Engineer: The target is a putative DNA-binding protein from Brevibacillus.

Target sequence: MILLETVGQRIRKLRKANNWTQEQFANRVNVSPQKVSNWERDYTSPSVEDIARIAQICNTESDYILTGRTSPLTSSAKSDKHLSEFENLFFFELDKLSEEDKKKALEHVRYLRYIAEQQK

Starting minibinder: SPDEAQVRELEFLSNGQLVSLIKRLIKEIHEYRRKGDKESAYRNVRTLKNIARVWAKFGYIYSAGRLNILVVIFRFQLQ

A model of the two together, with the target as the first chain:
Amino acid sequence: MILLETVGQRIRKLRKANNWTQEQFANRVNVSPQKVSNWERDYTSPSVEDIARIAQICNTESDYILTGRTSPLTSSAKSDKHLSEFENLFFFELDKLSEEDKKKALEHVRYLRYIAEQQK
Amino acid sequence: SPDEAQVRELEFLSNGQLVSLIKRLIKEIHEYRRKGDKESAYRNVRTLKNIARVWAKFGYIYSAGRLNILVVIFRFQLQ
Repeated sequence: MILLETVGQRIRKLRKANNWTQEQFANRVNVSPQKVSNWERDYTSPSVEDIARIAQICNTESDYILTGRTSPLTSSAKSDKHLSEFENLFFFELDKLSEEDKKKALEHVRYLRYIAEQQK
Repeated sequence: SPDEAQVRELEFLSNGQLVSLIKRLIKEIHEYRRKGDKESAYRNVRTLKNIARVWAKFGYIYSAGRLNILVVIFRFQLQ
């Protein structure tokens, strides 16, 4: 099955990954909430300037938003040694868990994401 | 709100300071759990969630996401 993800679906995914409402996201991008809603529903396309602003705010690349291709060398976050140290700490804590506990935690994360999506 | 006030305070910290704080908060969560002090552990988990909010606000999506996963794990362990 070919999975075709639209520009709007990627914008929605980036917004939800940051736990932002459409209004909060719109404020950061400096557009109306209606404009964000229209992008996410694929009713309109964001401008080049909007895509660049979204990429900057979401710490990703314009090419990802346009095409869905992920750059492995995304942004300053990968170059920050302190954030890399936190990544190591995260895996250290995760390694303390049984596979059963990891599974339960992931199920809980999926449930919370589902609830957040219903509260639009 | 208390959470919004704490987020504003945390926004002044560098990533190095935030990671140091996260390490301390996690160590304390494990100690509070061992002692049965769920209330103190829960307060630390709430601070971790607010740090994740700071990282999300500044566009550190992967770090914020990972920290949110830890928050869920710790809340599950405290229930």

Analyst: Every structure here is a computed model, and every binding outcome is a prediction rather than a measurement.

Engineer: In the binder's fourth helix, Ile73 rests against the target's Leu97 and Ala105. What does I73P do?

Analyst: Predicted affinity decreases sharply, and the complex cannot be modelled reliably. Proline lacks the backbone hydrogen-bond donor a helix needs, so it probably distorts this one. The starting sequence remains the working design.

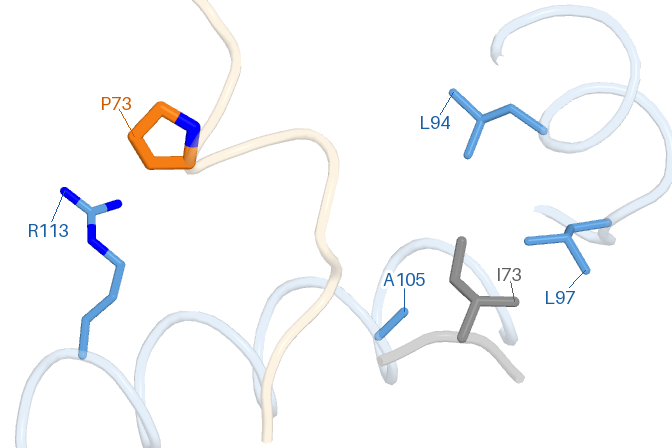
I73P overlaid on the earlier pose, with the old side chain gray, the new one orange and target residues Leu94, Leu97, Ala105 and Arg113 blue. In every panel, a dashed line is a polar contact in that particular model; only those that persist from model to model count as bonds in the text.

Engineer: Arg66, in the same helix, lies against target Phe86 and Phe90 and forms a salt bridge with Glu87. What about R66L?

Analyst: This variant scores far above the start and becomes the working design. Leu66 touches those three residues and also target Val109. The binder shifts, giving up contacts from Ser63, Val72 and Ile73, while its Tyr62 engages target Glu87, Leu112 and Arg113. This largely hydrophobic patch seems to suit leucine better than a charged side chain.

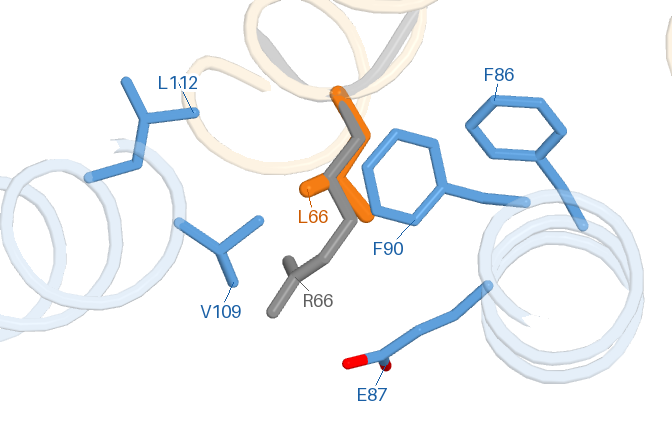
R66L in the new pose, among target Phe86, Glu87, Phe90, Val109 and Leu112.

Engineer: And I26L, in the binder's second helix? Ile26 touches target Leu89 and Glu93.

Analyst: Predicted binding is essentially unchanged, so Ile26 stays. Leucine keeps Glu93 but loses Leu89, while binder His30 settles against Glu93, perhaps compensating.

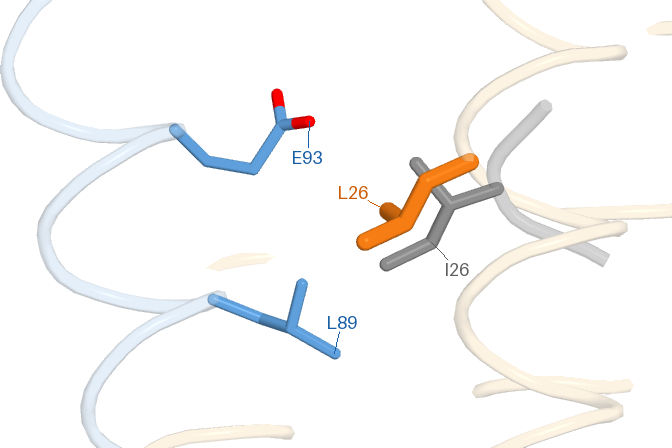
I26L beside target Leu89 and Glu93.

Engineer: Binder Trp55, in helix 3, covers target Leu83 and Phe86, and Leu67, in helix 4, also meets Phe86. How do W55F and L67F fare together?

Analyst: They are predicted to weaken binding greatly. Both new rings touch Phe86, but position 55 loses Leu83, and the binder moves so that Leu66 leaves Phe86. Shrinking one side chain while enlarging the other may spoil the fit, though their effects can't be separated.

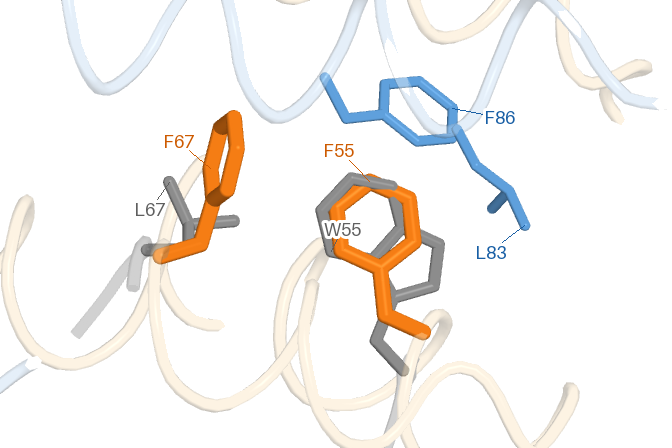
W55F and L67F with target Leu83 and Phe86.

Engineer: In binder helix 4, Tyr62 hydrogen-bonds to target Glu87 and Arg113 and leans on Leu112. Our Leu70 contacts target Phe86, Phe90 and Glu93. What happens with Y62R plus L70M?

Analyst: The pair scores far below the working design. Met70 keeps the same partners. Arg62 forms a salt bridge with Glu87 but loses Leu112 and Arg113, and binder Leu66 slips off target Val109. That suggests the missing tyrosine matters, without clearing methionine.

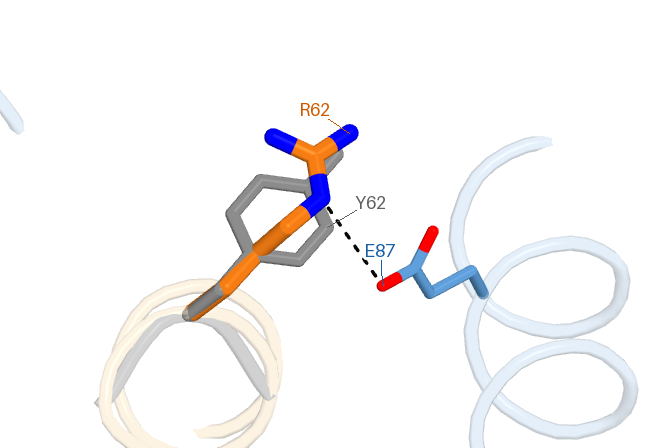
Y62R in the new pose, next to target Glu87.

Engineer: Returning to the binder's Trp55, over target Leu83 and Phe86, what does W55Y do alone?

Analyst: Predicted binding is greatly reduced, and no dependable pose emerges. Tryptophan's broad double ring probably supplies packing that a smaller ring cannot, which would also fit the phenylalanine variant.

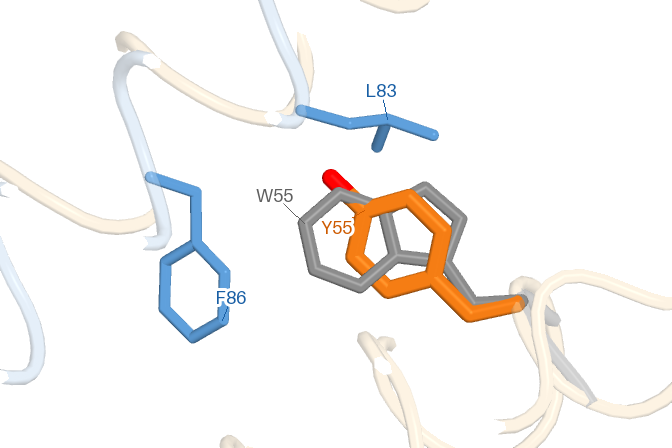
W55Y overlaid on the earlier pose, near target Leu83 and Phe86.

Engineer: Gly16, in binder helix 2, only grazes target His82. How about G16R?

Analyst: It scores level with the working design and isn't kept. Arginine lies against His82 and the pose adjusts, but the added contact apparently contributes little.

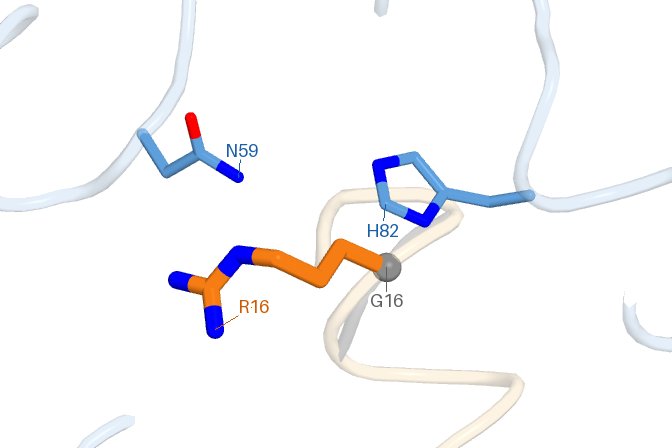
G16R in the new pose, with target Asn59 and His82.

Engineer: Along that helix, Lys23 makes a salt bridge with target Glu85. What follows from K23L?

Analyst: Predicted affinity hardly moves, and Lys23 stays. In a shifted pose, leucine contacts target Leu89 instead, so hydrophobic packing may offset the lost charge pair.

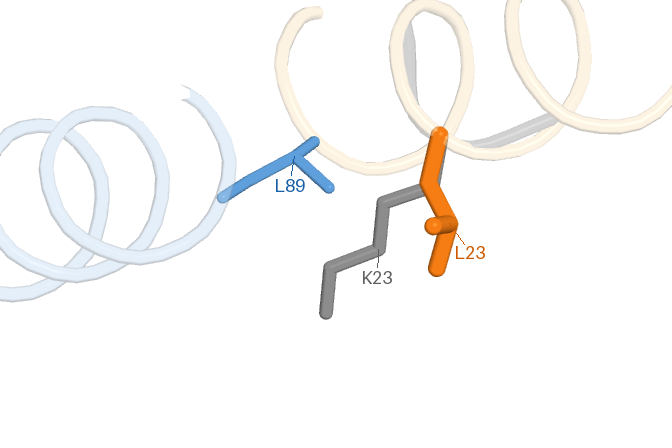
K23L in the new pose, beside target Leu89.

Engineer: Binder His30, in helix 2, hydrogen-bonds to target Glu93 and Lys96, while Gly65, in helix 4, brushes target Leu112. What about H30K with G65A?

Analyst: This variant is expected to be a much weaker binder. Lys30 makes a salt bridge with Glu93 but sits near the positive Lys96. Ala65 presses on Leu112, and binder Leu70 loses Glu93. Charge repulsion, crowding by the new methyl group, or both could be responsible.

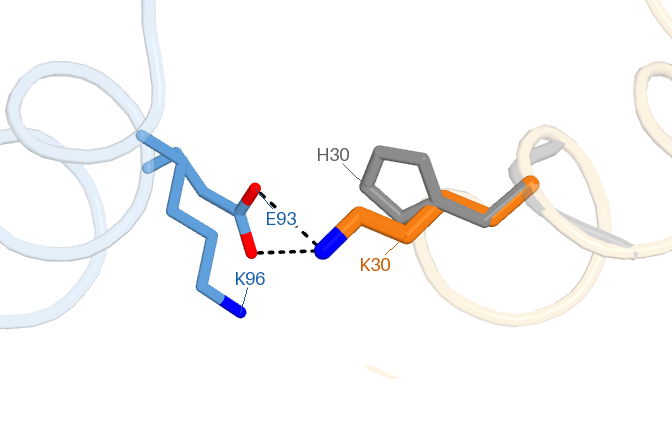
H30K in the new pose, with target Glu93 and Lys96.

Engineer: In binder helix 4, Ser63 scarcely reaches target Leu83 and Phe86, while Leu66 contacts target Phe86, Glu87, Phe90 and Val109. How does S63L with L66I compare?

Analyst: Predicted affinity decreases. Leu63 now sits against Leu83 and Phe86, but Ile66 holds only the two phenylalanines. Isoleucine branches closer to the backbone and may lack the reach for Val109, although bulk at 63 could also cost something.

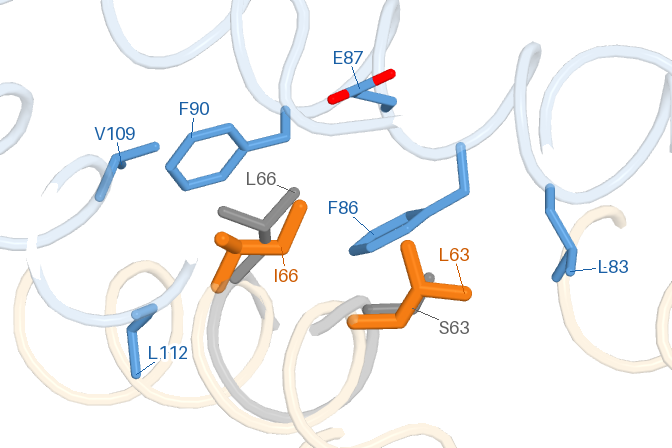
S63L and L66I among target Leu83, Phe86, Glu87, Phe90, Val109 and Leu112.

Engineer: From the same Ser63 and Leu66, around target Phe86, what do S63I and L66K give?

Analyst: A large drop in predicted affinity. Ile63 touches target Phe86 and Glu87. Lys66 keeps both phenylalanines and forms a salt bridge with Glu87, but misses Val109. The binder shifts, and its Tyr62 loses its packing on Glu87 and Leu112 and its hydrogen bond to Arg113. This resembles the start with Arg66, hinting that a long positive side chain here favors a poorer pose.

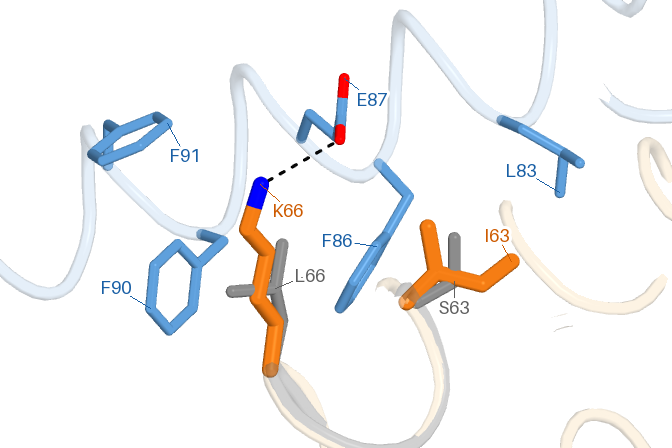
S63I and L66K in the new pose, with target Leu83, Phe86, Glu87, Phe90 and Phe91.

Engineer: What about Y62E alone? That binder tyrosine spans target Glu87, Leu112 and Arg113.

Analyst: It scores far below the working design. The pose changes, and Glu62 makes none of those contacts while placing a negative charge near Glu87. Both the lost ring and the repulsion probably hurt.

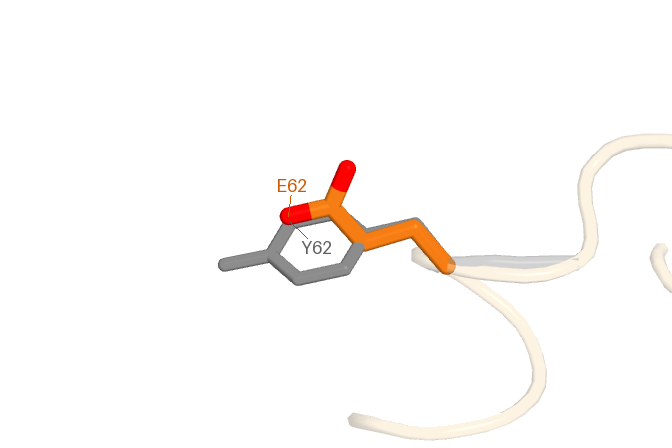
Y62E in the new pose, with no target residue near enough to draw.

Engineer: Binder Ala5, in helix 1, has no consistent target contact, and Ile61, in helix 4, just skims target Gln119. What do A5E and I61P do?

Analyst: Predicted binding is improved, and both mutations join R66L in the working design. The pose shifts, yet Glu5 has no stable partner and Pro61 still only skims Gln119, so the contacts don't explain the gain. Position 61 begins its helix, where proline is generally well tolerated, but neither mutation can be credited alone.

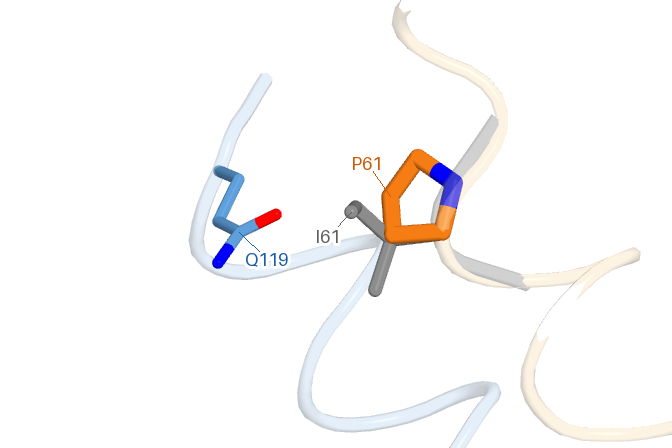
I61P in the new pose, near target Gln119.

Engineer: How about S63A with V72A, both in binder helix 4? Ser63 lightly brushes target Leu83 and Phe86, and Val72 now has no lasting target contact.

Analyst: Predicted binding is about the same, so neither is kept. The alanines engage the target no more than their predecessors did. A shift takes binder Leu70 off Phe86 and loosens Lys23 against target Glu85, apparently at little cost.

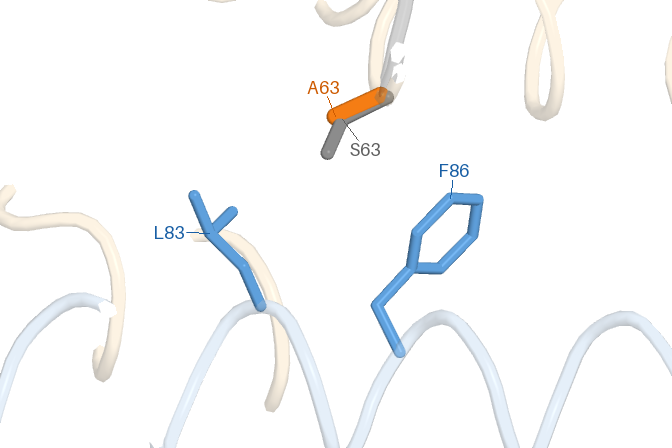
S63A near target Leu83 and Phe86.

Engineer: In that helix, Gly65 grazes target Leu112, and Leu70 meets target Phe86, Phe90 and Glu93. What about G65L plus L70F?

Analyst: Together they are predicted to weaken binding substantially. Phe70 keeps those partners, and Leu65 makes only glancing contact with target Leu112 and Arg113. Binder Ile69 and Ile73 gain contacts, but Ile26 loses target Leu89, and Tyr62 loses Leu112 and its hydrogen bond to Arg113. The added bulk may pry the tyrosine away.

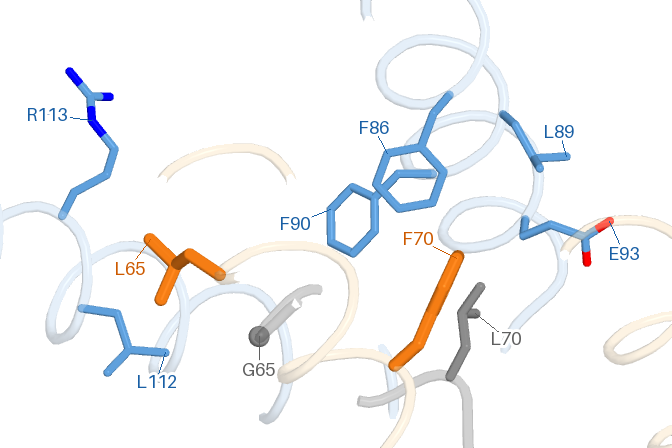
G65L and L70F with target Phe86, Leu89, Phe90, Glu93, Leu112 and Arg113.

Engineer: Binder Pro61 sits at the edge of target Gln119, and Tyr62 engages target Glu87, Leu112 and Arg113. What comes of P61A and Y62I?

Analyst: Predicted affinity falls steeply. Ala61 has no regular contact, and Ile62 merely grazes target Ala116. Hydrophobicity alone seems not to replace tyrosine's ring and hydroxyl, though removing the proline may contribute.

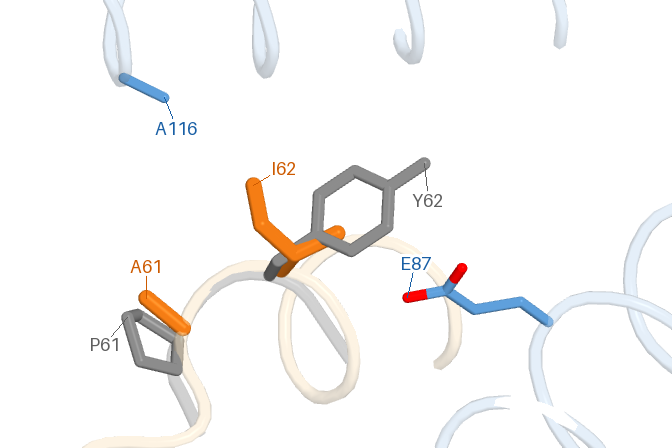
P61A and Y62I in the new pose, with target Glu87 and Ala116.

Engineer: And G65N with L67Y? Binder Gly65 lies just within reach of target Leu112, and Leu67 rests on target Phe86.

Analyst: The variant is expected to bind far more weakly. Its placement is too uncertain to read contacts from. Both side chains become larger and more polar, which plausibly disrupts close hydrophobic packing.

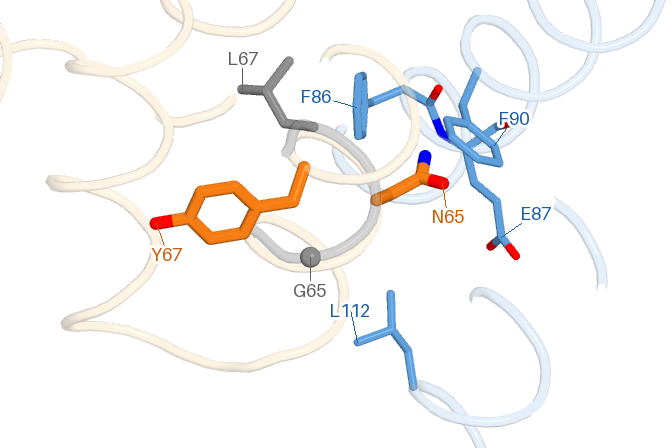
G65N and L67Y overlaid on the earlier pose, with target Phe86, Glu87, Phe90 and Leu112.

Engineer: Binder Phe12, in helix 1, has no persistent target contact, while Tyr60, in a loop, touches target Leu83. What about F12L and Y60F?

Analyst: They score alongside the working design, which stays as it is. Leu12 still has no steady partner and Phe60 keeps Leu83, suggesting that this hydroxyl is dispensable.

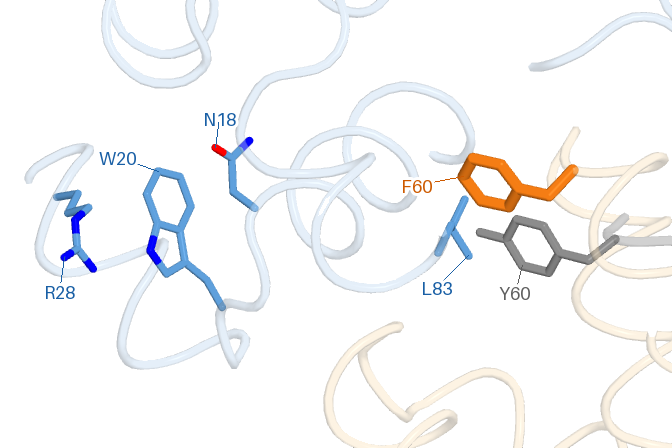
Y60F with target Asn18, Trp20, Arg28 and Leu83.

Engineer: What does V72A do alone, given that binder Val72 has no stable partner on the target?

Analyst: Predicted affinity is effectively unchanged, and valine stays. Ala72 finds no partner either. As the pose shifts, binder His30 gains packing against target Glu93 and Leu70 loses target Phe86, possibly an even trade.

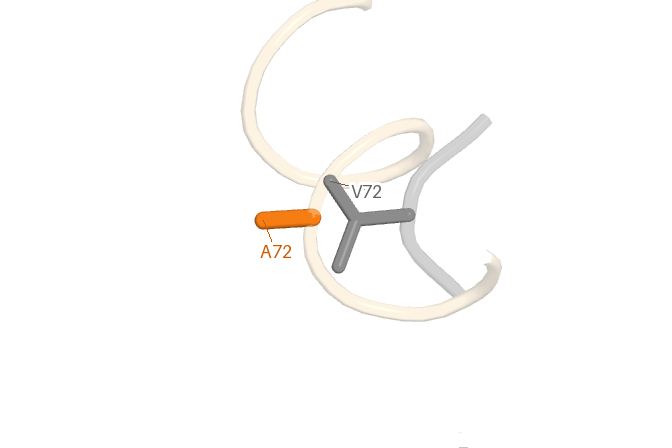
V72A, with no target residue close enough to show.

Engineer: Which design comes out best overall?

Analyst: The one carrying A5E, I61P and R66L. It scores far above the start, and its interface is modelled with confidence.

Final sequence: SPDEEQVRELEFLSNGQLVSLIKRLIKEIHEYRRKGDKESAYRNVRTLKNIARVWAKFGYPYSAGLLNILVVIFRFQLQ

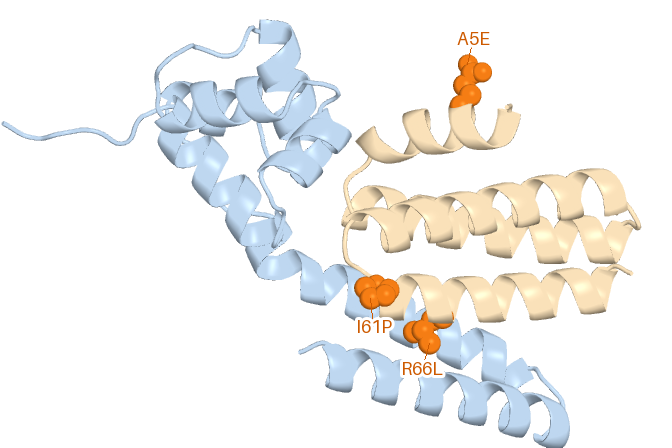
The whole final complex, with the target pale blue, the binder pale orange and the side chains changed by A5E, I61P and R66L as orange spheres.

Engineer: So what does this target want from a binder?

Analyst: The predictions favor closely fitted hydrophobic cover for target Leu83, Phe86, Phe90 and Val109, supplied chiefly by binder Trp55, Leu66, Leu67 and Leu70. Beside that patch, they favor tyrosine at binder position 62, which packs against target Leu112 and hydrogen-bonds to Glu87 and Arg113. Binder His30 seems to suit the mixed charges of target Glu93 and Lys96, and Glu5 with Pro61 helps as a pair. Binder positions 12, 16, 23, 26, 60 and 72 tolerate the substitutions tried.

On the binder, the predictions argue against proline at 73, smaller rings at 55, replacing Tyr62, and positive charge at 66, even when it forms a salt bridge. Extra bulk at 63, 65, 67 or 70 also looks risky, though that evidence comes only from paired mutations.